The target is a bacterial SCP2 sterol-binding domain-containing protein.

Target sequence: MGGRGGADGHRAIGRRVLSGHVPAAVEEEELSTPADKFAEIRTRLEQNPQKLAGLTAVYQFELSGENGGTWHVDIKDGGGTLQEGPAANPGVTILMAADDFVALTDGKLDGTMAFMSGKLKVRGDMGLAMKLQSLVA

Starting binder sequence: GDEEVEKLAEKMLKELIEEFKSLSDEEKMNYFQEAMDEIRDFVEKRMKDPKRVERVLRRFLRVFLKEYNKWKKEYKKRKAQ

Computed backbone of the complex, before any changes:
């Protein structure tokens, strides 16, 4: 190994022991997206359908901004399915910023307050909108 | 002050509810959002105490929802027949 050994021994990257230093930089609750929240909602609907017993409705969510998009939840007698994209005939559409939706589902934003402040807009059945908190929290 | 603003907003709410009652079924479906937006804008621009704003808007929402729900119940009966 002639005169090249000294040049190859200074790879500071070998001290890249970062593998253990930033393991929890991403906290699910602090960095969650709407998609993460809808996965949680789907799980709750599967595990506890009686929470929404007596409700038959299609909720559409049109979320703006980064990580936004459109989702719908089809609820029948408390059981429900979650799908990405628009529904054919939603009973109610909820419109809000993606970050506000995450705050709503985290319990950091009250649904009635979101509506009163204009952060949450409703197209369609306002009565269904008032039941939103039970669906997303 | 905020008390006088609240009284004006109550009069506004009553007028919006009377207009709601006069609308067709199609017009009623989305009028609620528009009416509450108008009341919110009026109250937020003029009231100083944010906790009072919240209390007033929450009360107005309950009052208007009562009228909306009366109509919606009758509307559903008509569509089911």
């Amino acid at each position: 190994m002639g005169g090249r050994g000294g040049a190859d021994g200074h790879r500071a990257i070998g001290r890249r022991v970062l593998s253990g230093h930033v393991p929890a930089a991403v906290e699910e609750e602090e960095l969650s997206t709407p998609a993460d929240k809808f996965a949680e909602i789907r799980t709750r609907l599967e595990q506890n359908p009686q929470k929404l017993a007596g409700l038959t409705a299609v909720y559409q969510f049109e979320l703006s901004g980064e990580n936004g998009g459109t989702w719908h939840v089809d609820i029948k007698d408390g059981g429900g399915t979650l799908q990405e994209g628009p529904a054919a005939n939603p009973g109610v559409t909820i419109l809000m910023a993606a970050d506000d939706f995450v705050a709503l589902t985290d319990g950091k934003l009250d649904g009635t307050m979101a509506f009163m402040s204009g952060k949450l807009k409703v197209r369609g059945d306002m009565g269904l909108a008032m039941k939103l908190q039970s669906l997303v929290a | 002050g905020d008390e006088e603003v609240e009284k004006l907003a109550e009069k506004m709410l009553k007028e919006l509810i009377e207009e709601f009652k006069s609308l067709s079924d199609e017009e009623k479906m989305n009028y609620f959002q528009e009416a509450m937006d108008e009341i919110r804008d009026f109250v937020e621009k003029r009231m100083k105490d944010p906790k009072r704003v919240e209390r007033v808007l929450r009360r107005f929402l309950r009052v208007f929802l009562k009228e909306y729900n009366k109509w919606k119940k009758e509307y559903k009966k008509r569509k089911a027949q």

All structures and binding outcomes described here are computational predictions, and none has been measured experimentally.

## Mutant 1: M29L/K72L

The binder substitutions M29L/K72L are predicted to be helpful. In helix 2, M29 only grazes the target's G124, whereas L29 rests against both G124 and D125 in the same loop. In helix 3, K72 gives up a salt bridge to target D125, and its leucine replacement makes little contact. The binder's R40 also gains a hydrogen bond to the backbone of target F115. Closer packing may outweigh the lost charge pair, although this mutant cannot separate the two substitutions. Both are carried forward.

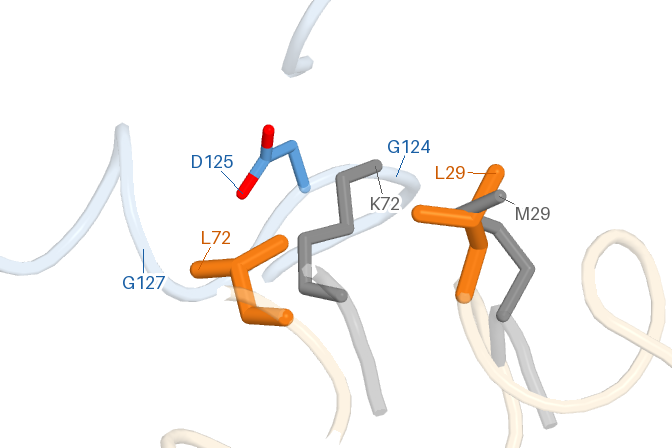
M29L/K72L near target G124, D125 and G127, with old side chains in gray, new ones in orange and target residues in blue. These views use one predicted model apiece and draw its polar contacts as dashes; the text goes by what most predictions agree on, which may be fewer bonds.

## Mutant 2: Q33D/R58M

With Q33D/R58M, predicted affinity is lower than for the best design so far. D33, in helix 2, keeps the hydrogen bond to the backbone of target V122 but no longer reaches F115. M58, in helix 3, still meets target M116 and adds T112. The binder's L29 also loses its hold on the G124–D125 loop. The shorter aspartate may cover the target less well, but either substitution could be responsible.

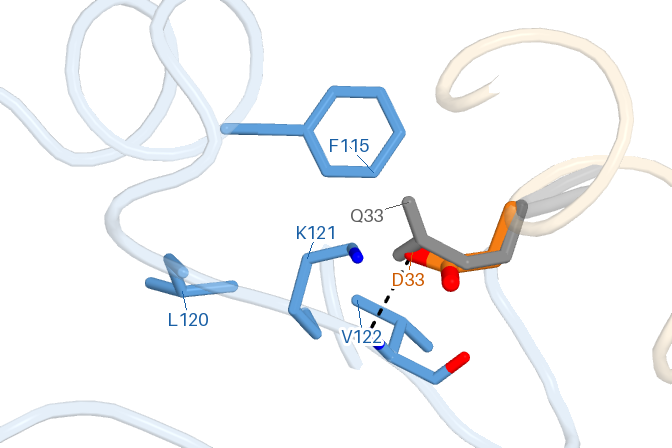
Q33D beside target F115, L120, K121 and V122.

## Mutant 3: R58Q/Y68F

R58Q/Y68F is predicted to be very harmful. Glutamine preserves the contact between position 58 and target M116. F68, in helix 3, still lies against target M126, but without the tyrosine hydroxyl it cannot hydrogen-bond to that residue's backbone. The missing bond is a plausible cause, though the removal of arginine may contribute.

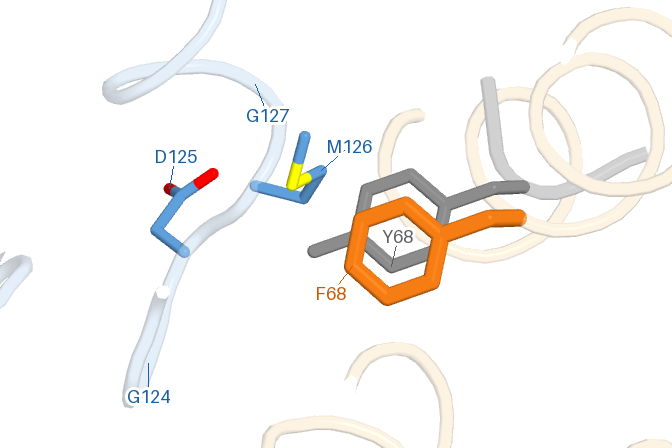
Y68F with target G124, D125, M126 and G127.

## Mutant 4: N30E

N30E alone lowers predicted affinity. N30, in helix 2, hydrogen-bonds to the backbone of target G124, while E30 only brushes R123 and G124. The binder's R40 also loses its bond to the backbone of target F115. An asparagine amide can donate a hydrogen bond and a glutamate carboxylate cannot, which may explain the preference.

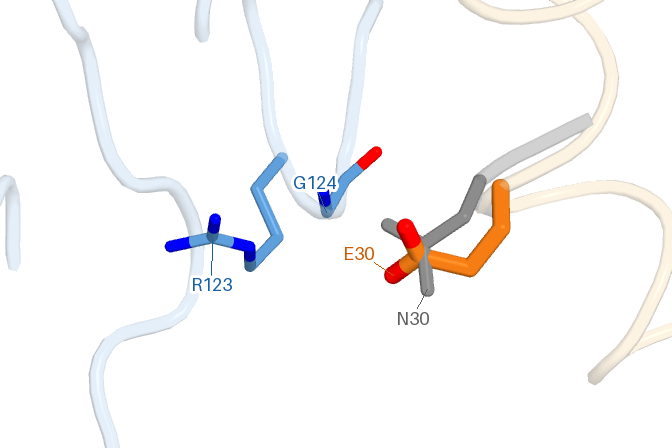
N30E next to target R123 and G124.

## Mutant 5: Y68H/L72F

Predicted affinity is much lower for Y68H/L72F. H68 stays against target M126 but fails to reproduce tyrosine's backbone hydrogen bond, while the larger F72 makes fuller contact with target D125. In helix 2, L29 and N30 both lose their interactions with the G124–D125 loop. The binder appears to sit less well along this loop, an effect that could stem from either substitution.

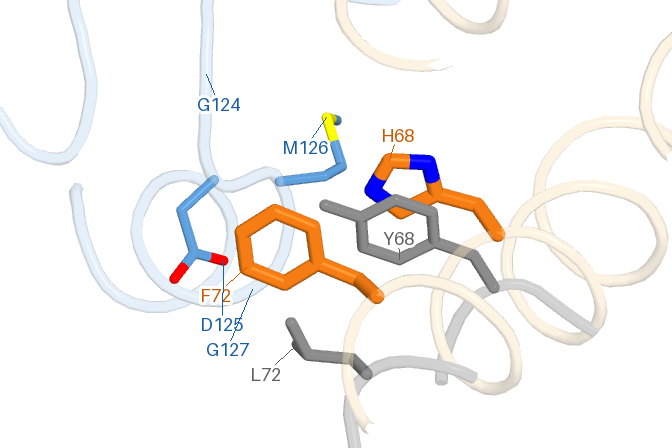
Y68H/L72F alongside target G124, D125, M126 and G127.

## Mutant 6: L29S/K76N

The L29S/K76N mutant has much lower predicted affinity. No reliable bound arrangement emerges, so its contacts are unknown. In the best design so far, L29 covers target G124 and D125, a surface that the small, polar serine would probably leave exposed. K76, in helix 3, lies near the target's K131, and any relief from removing that like charge evidently does not rescue the mutant.

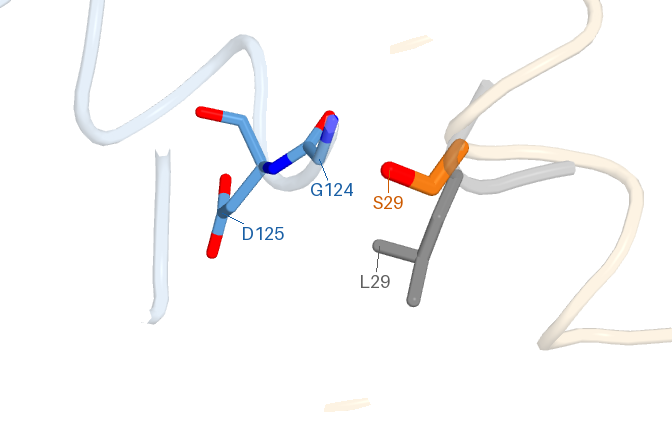
L29S laid onto the earlier design's pose, near target G124 and D125.

## Mutant 7: L61A/K76R

L61A/K76R is predicted to be harmful. L61, in helix 3, bears on both F115 and M116 of a target helix, whereas alanine reaches only M116. R76 forms a salt bridge with target D125, but the binder's L29 loses contact with that residue, and R58 with target M116. Thinner hydrophobic packing probably costs more than the new salt bridge returns.

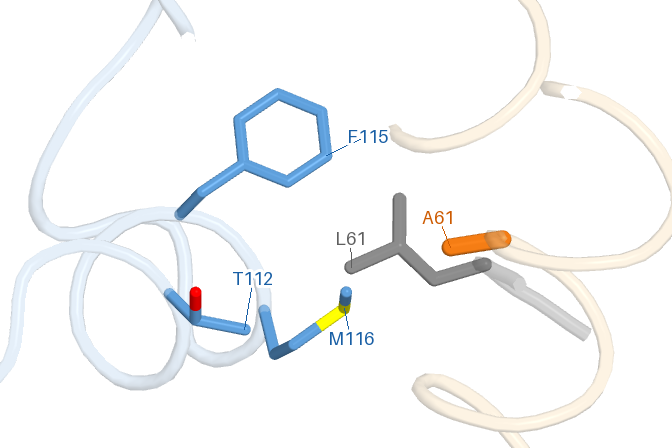
L61A facing target T112, F115 and M116.

## Mutant 8: F32Y/Y68F

Combining F32Y with Y68F gives much lower predicted affinity. The complex is too uncertain for new contacts to be assigned. The pair adds a hydroxyl to F32, which sits in helix 2 against the nonpolar target residues F115 and M126, and removes the one with which Y68 bonds to the M126 backbone. Both changes could be unfavorable.

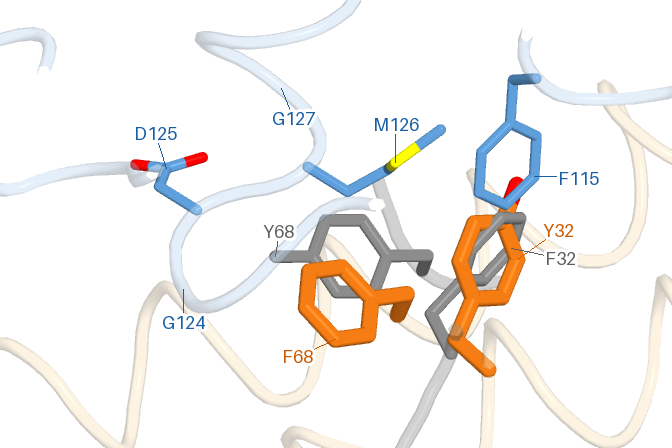
F32Y/Y68F with target F115, G124, D125, M126 and G127.

## Mutant 9: L61R

On its own, L61R is predicted to be very harmful. The mutant yields no dependable model of the complex. Leucine at this position nestles against target F115 and M116, and arginine would bring a long, charged side chain onto that hydrophobic surface. Together with the alanine result, this suggests that position 61 needs a nonpolar residue of sufficient size.

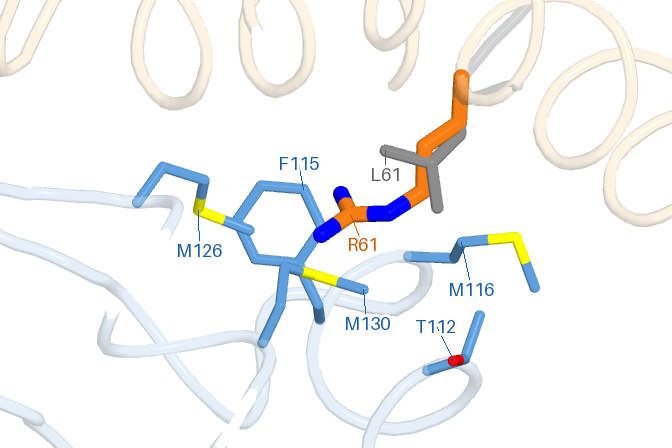
L61R superimposed on the earlier design's pose, among target T112, F115, M116, M126 and M130.

## Mutant 10: L65M

Predicted affinity is higher with L65M. L65, in helix 3, contacts target M130, while methionine spans both M126 and M130 on the same target helix. The binder's L72 also settles against target D125. The longer, unbranched side chain probably adapts better to these target methionines, extending the nonpolar interface. L65M joins M29L/K72L in the best design so far.

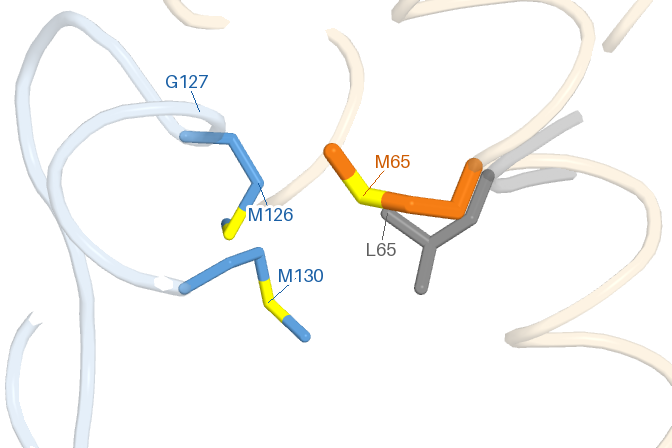
L65M beside target M126, G127 and M130.

## Mutant 11: L72K

Restoring the original lysine with L72K is predicted to be very harmful. K72 regains its salt bridge to target D125 in place of leucine's packing. However, the binder's K76, which pairs with D125 in the best design so far, loses that interaction. The lysines may compete for the same aspartate, so that the change sacrifices packing and merely moves a salt bridge. This result supports a contribution from K72L in mutant 1.

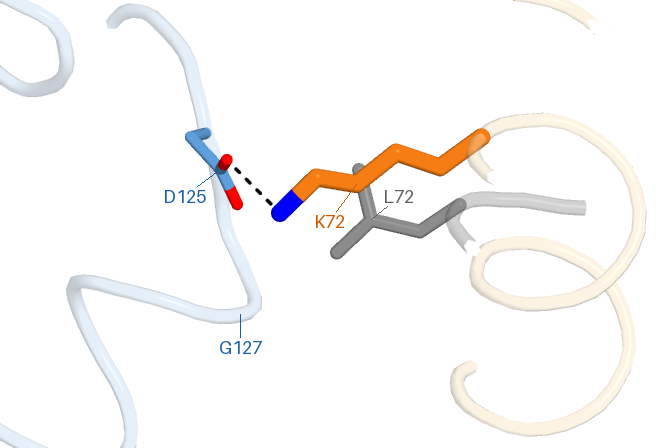
L72K near target D125 and G127.

## Mutant 12: L29T/K76N

For L29T/K76N, predicted affinity is far lower. Threonine retains leucine's contact with target G124, but N76 loses the salt bridge to target D125 and finds no stable partner. The contacts point toward position 76. As in mutant 6, however, K76N comes with a small polar residue at position 29, so their effects remain entangled.

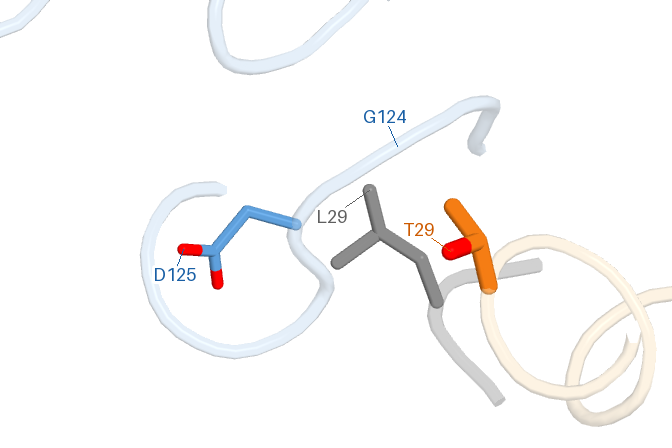
L29T next to target G124 and D125.

## Mutant 13: F32Y

F32Y by itself sharply lowers predicted affinity. Tyrosine keeps the contacts with target F115 and M126, adds V122 and hydrogen-bonds to the backbone of G124. Meanwhile, the binder's Y68 loses its bond to the backbone of target M126. The added hydroxyl may crowd this part of the interface and displace a more valuable interaction, showing that extra contacts need not improve a prediction.

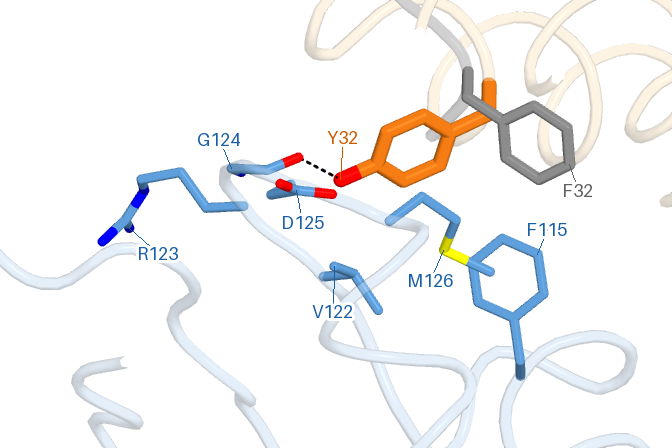
F32Y among target F115, V122, R123, G124, D125 and M126.

## Mutant 14: F32W/R40Y

F32W/R40Y is predicted to be very harmful. W32 adds target V122 to its contacts with F115 and M126. Y40, in helix 2, lies on target M116 and S117 and removes the positive charge near K121. The binder's R58 shifts from target M116 toward T112 and a salt bridge with D110. These mostly favorable-looking contacts do not explain the loss, although tryptophan, like tyrosine, may be too large for position 32.

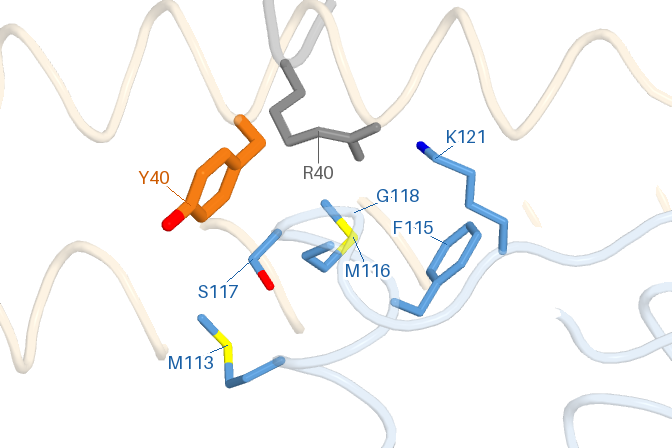
R40Y with target M113, F115, M116, S117, G118 and K121.

## Mutant 15: N30F/E54D

Much lower affinity is predicted for N30F/E54D. The binder cannot be placed on the target with confidence. A phenylalanine side chain cannot replace the hydrogen bond from N30 to the backbone of target G124, and shortening E54, in helix 3, may withdraw it from target M113. The first explanation agrees with N30E, but neither is tested separately here.

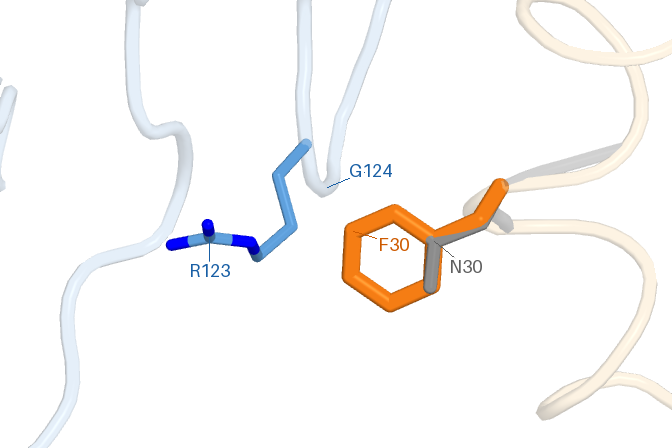
N30F laid onto the earlier design's pose, beside target R123 and G124.

## Mutant 16: R58A/K76Q

R58A/K76Q also gives much lower predicted affinity. Alanine still touches target M116, while Q76 replaces the salt bridge to target D125 with a neutral hydrogen bond. The binder's N30 loses its bond to the backbone of target G124. Weaker anchoring to this loop could account for the result, as could the loss of two positive charges near an interface that includes target aspartates.

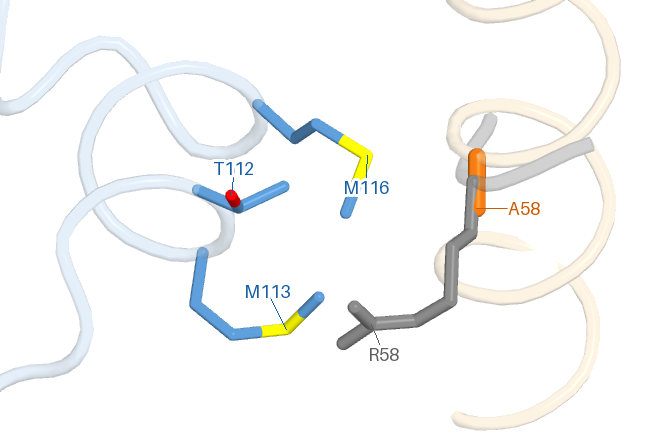
R58A facing target T112, M113 and M116.

## Mutant 17: L29M/I39K

L29M/I39K is predicted to be helpful. Returning to methionine at position 29 now gives contact with both G124 and D125 of the target, where leucine in the best design so far reaches only G124. Position 39, in helix 2, has no persistent target contact as either isoleucine or lysine. The binder's M36 gains target M116, while Q33 loses F115. The benefit may come from better loop coverage, an indirect effect of K39, or both. Both substitutions are carried forward.

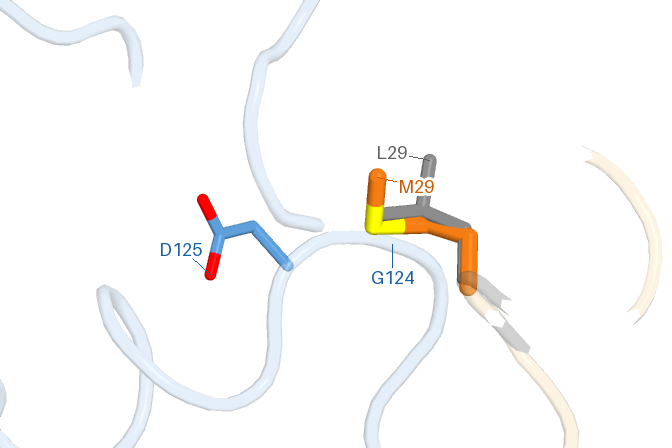
L29M against target G124 and D125.

## Mutant 18: F32V/F64M

F32V/F64M is predicted to be harmless, with affinity about unchanged. Valine maintains the contacts of F32 with target F115 and M126, and position 64, in helix 3, has no lasting target contact before or after. At least alongside M64, position 32 therefore seems not to need an aromatic ring, tolerating a smaller nonpolar residue better than a larger one. With no predicted gain, the pair is not retained.

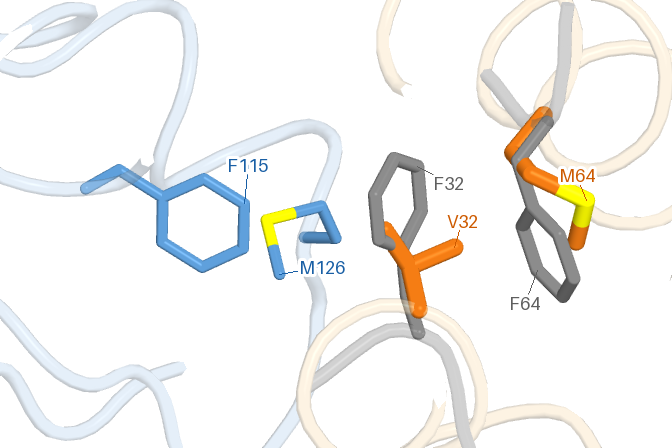
F32V/F64M with target F115 and M126.

## Mutant 19: M65F/Y68I

Predicted affinity is much lower with M65F/Y68I. F65 still contacts target M126 and M130, but I68 loses the backbone hydrogen bond to M126 and scarcely reaches that residue. This fits the other replacements of Y68, although the rigid ring at position 65 may add to the loss.

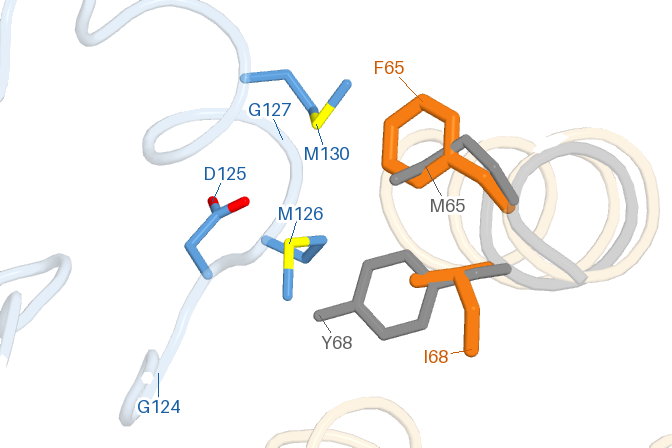
M65F/Y68I alongside target G124, D125, M126, G127 and M130.

## Final design

The best design overall is mutant 17. It differs from the starting binder by I39K/L65M/K72L, with position 29 back at its original methionine. Its predicted affinity is much higher than that of the start, and its interface is modelled with confidence.

Final binder sequence: GDEEVEKLAEKMLKELIEEFKSLSDEEKMNYFQEAMDEKRDFVEKRMKDPKRVERVLRRFLRVFMKEYNKWLKEYKKRKAQ

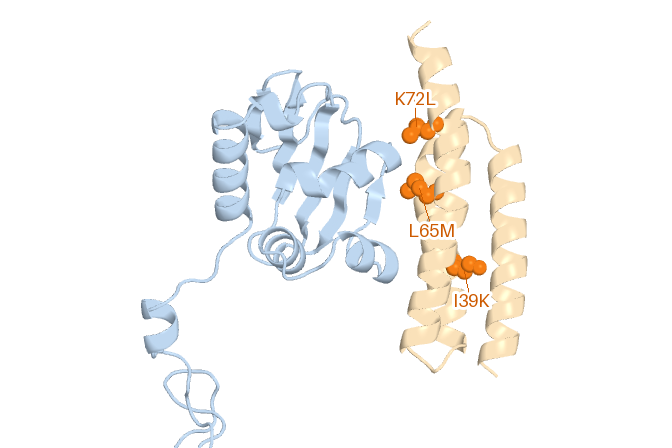
The whole final complex, with the target in pale blue, the binder in pale orange and side chains that differ from the start as orange spheres.

## What the predictions favor

The predictions favor a nonpolar face, formed by binder helices 2 and 3, covering target F115, M116, M126 and M130. Binder F32, M36, L57, L61 and M65 supply this packing. Position 32 appears to need a hydrophobic residue no larger than phenylalanine, position 61 is best served by leucine among the residues tried, and position 65 prefers methionine to leucine.

Around this patch, the favored binder hydrogen-bonds to the target backbone: N30 to G124, Q33 to V122, R40 to F115 and M116, and Y68 to M126. The evidence is most direct for N30. Every mutant lacking Y68 has much lower predicted affinity, although each carries a second substitution.

At the target's G124–D125 loop, the predictions favor methionine or leucine at binder position 29, leucine at 72 and a lysine at 76 to pair with D125. Binder D37 forms another salt bridge, with target K121, and R58 lies on target M116, though neither is tested alone.

The clearest things to avoid are a charge at position 61, tyrosine at 32, glutamate at 30 and a lysine at 72 that competes for target D125. Paired substitutions also argue against small polar residues at 29, neutral residues at 76 and replacing R58. Overall, the predictions favor snug nonpolar packing that leaves the hydrogen bonds to the target backbone intact.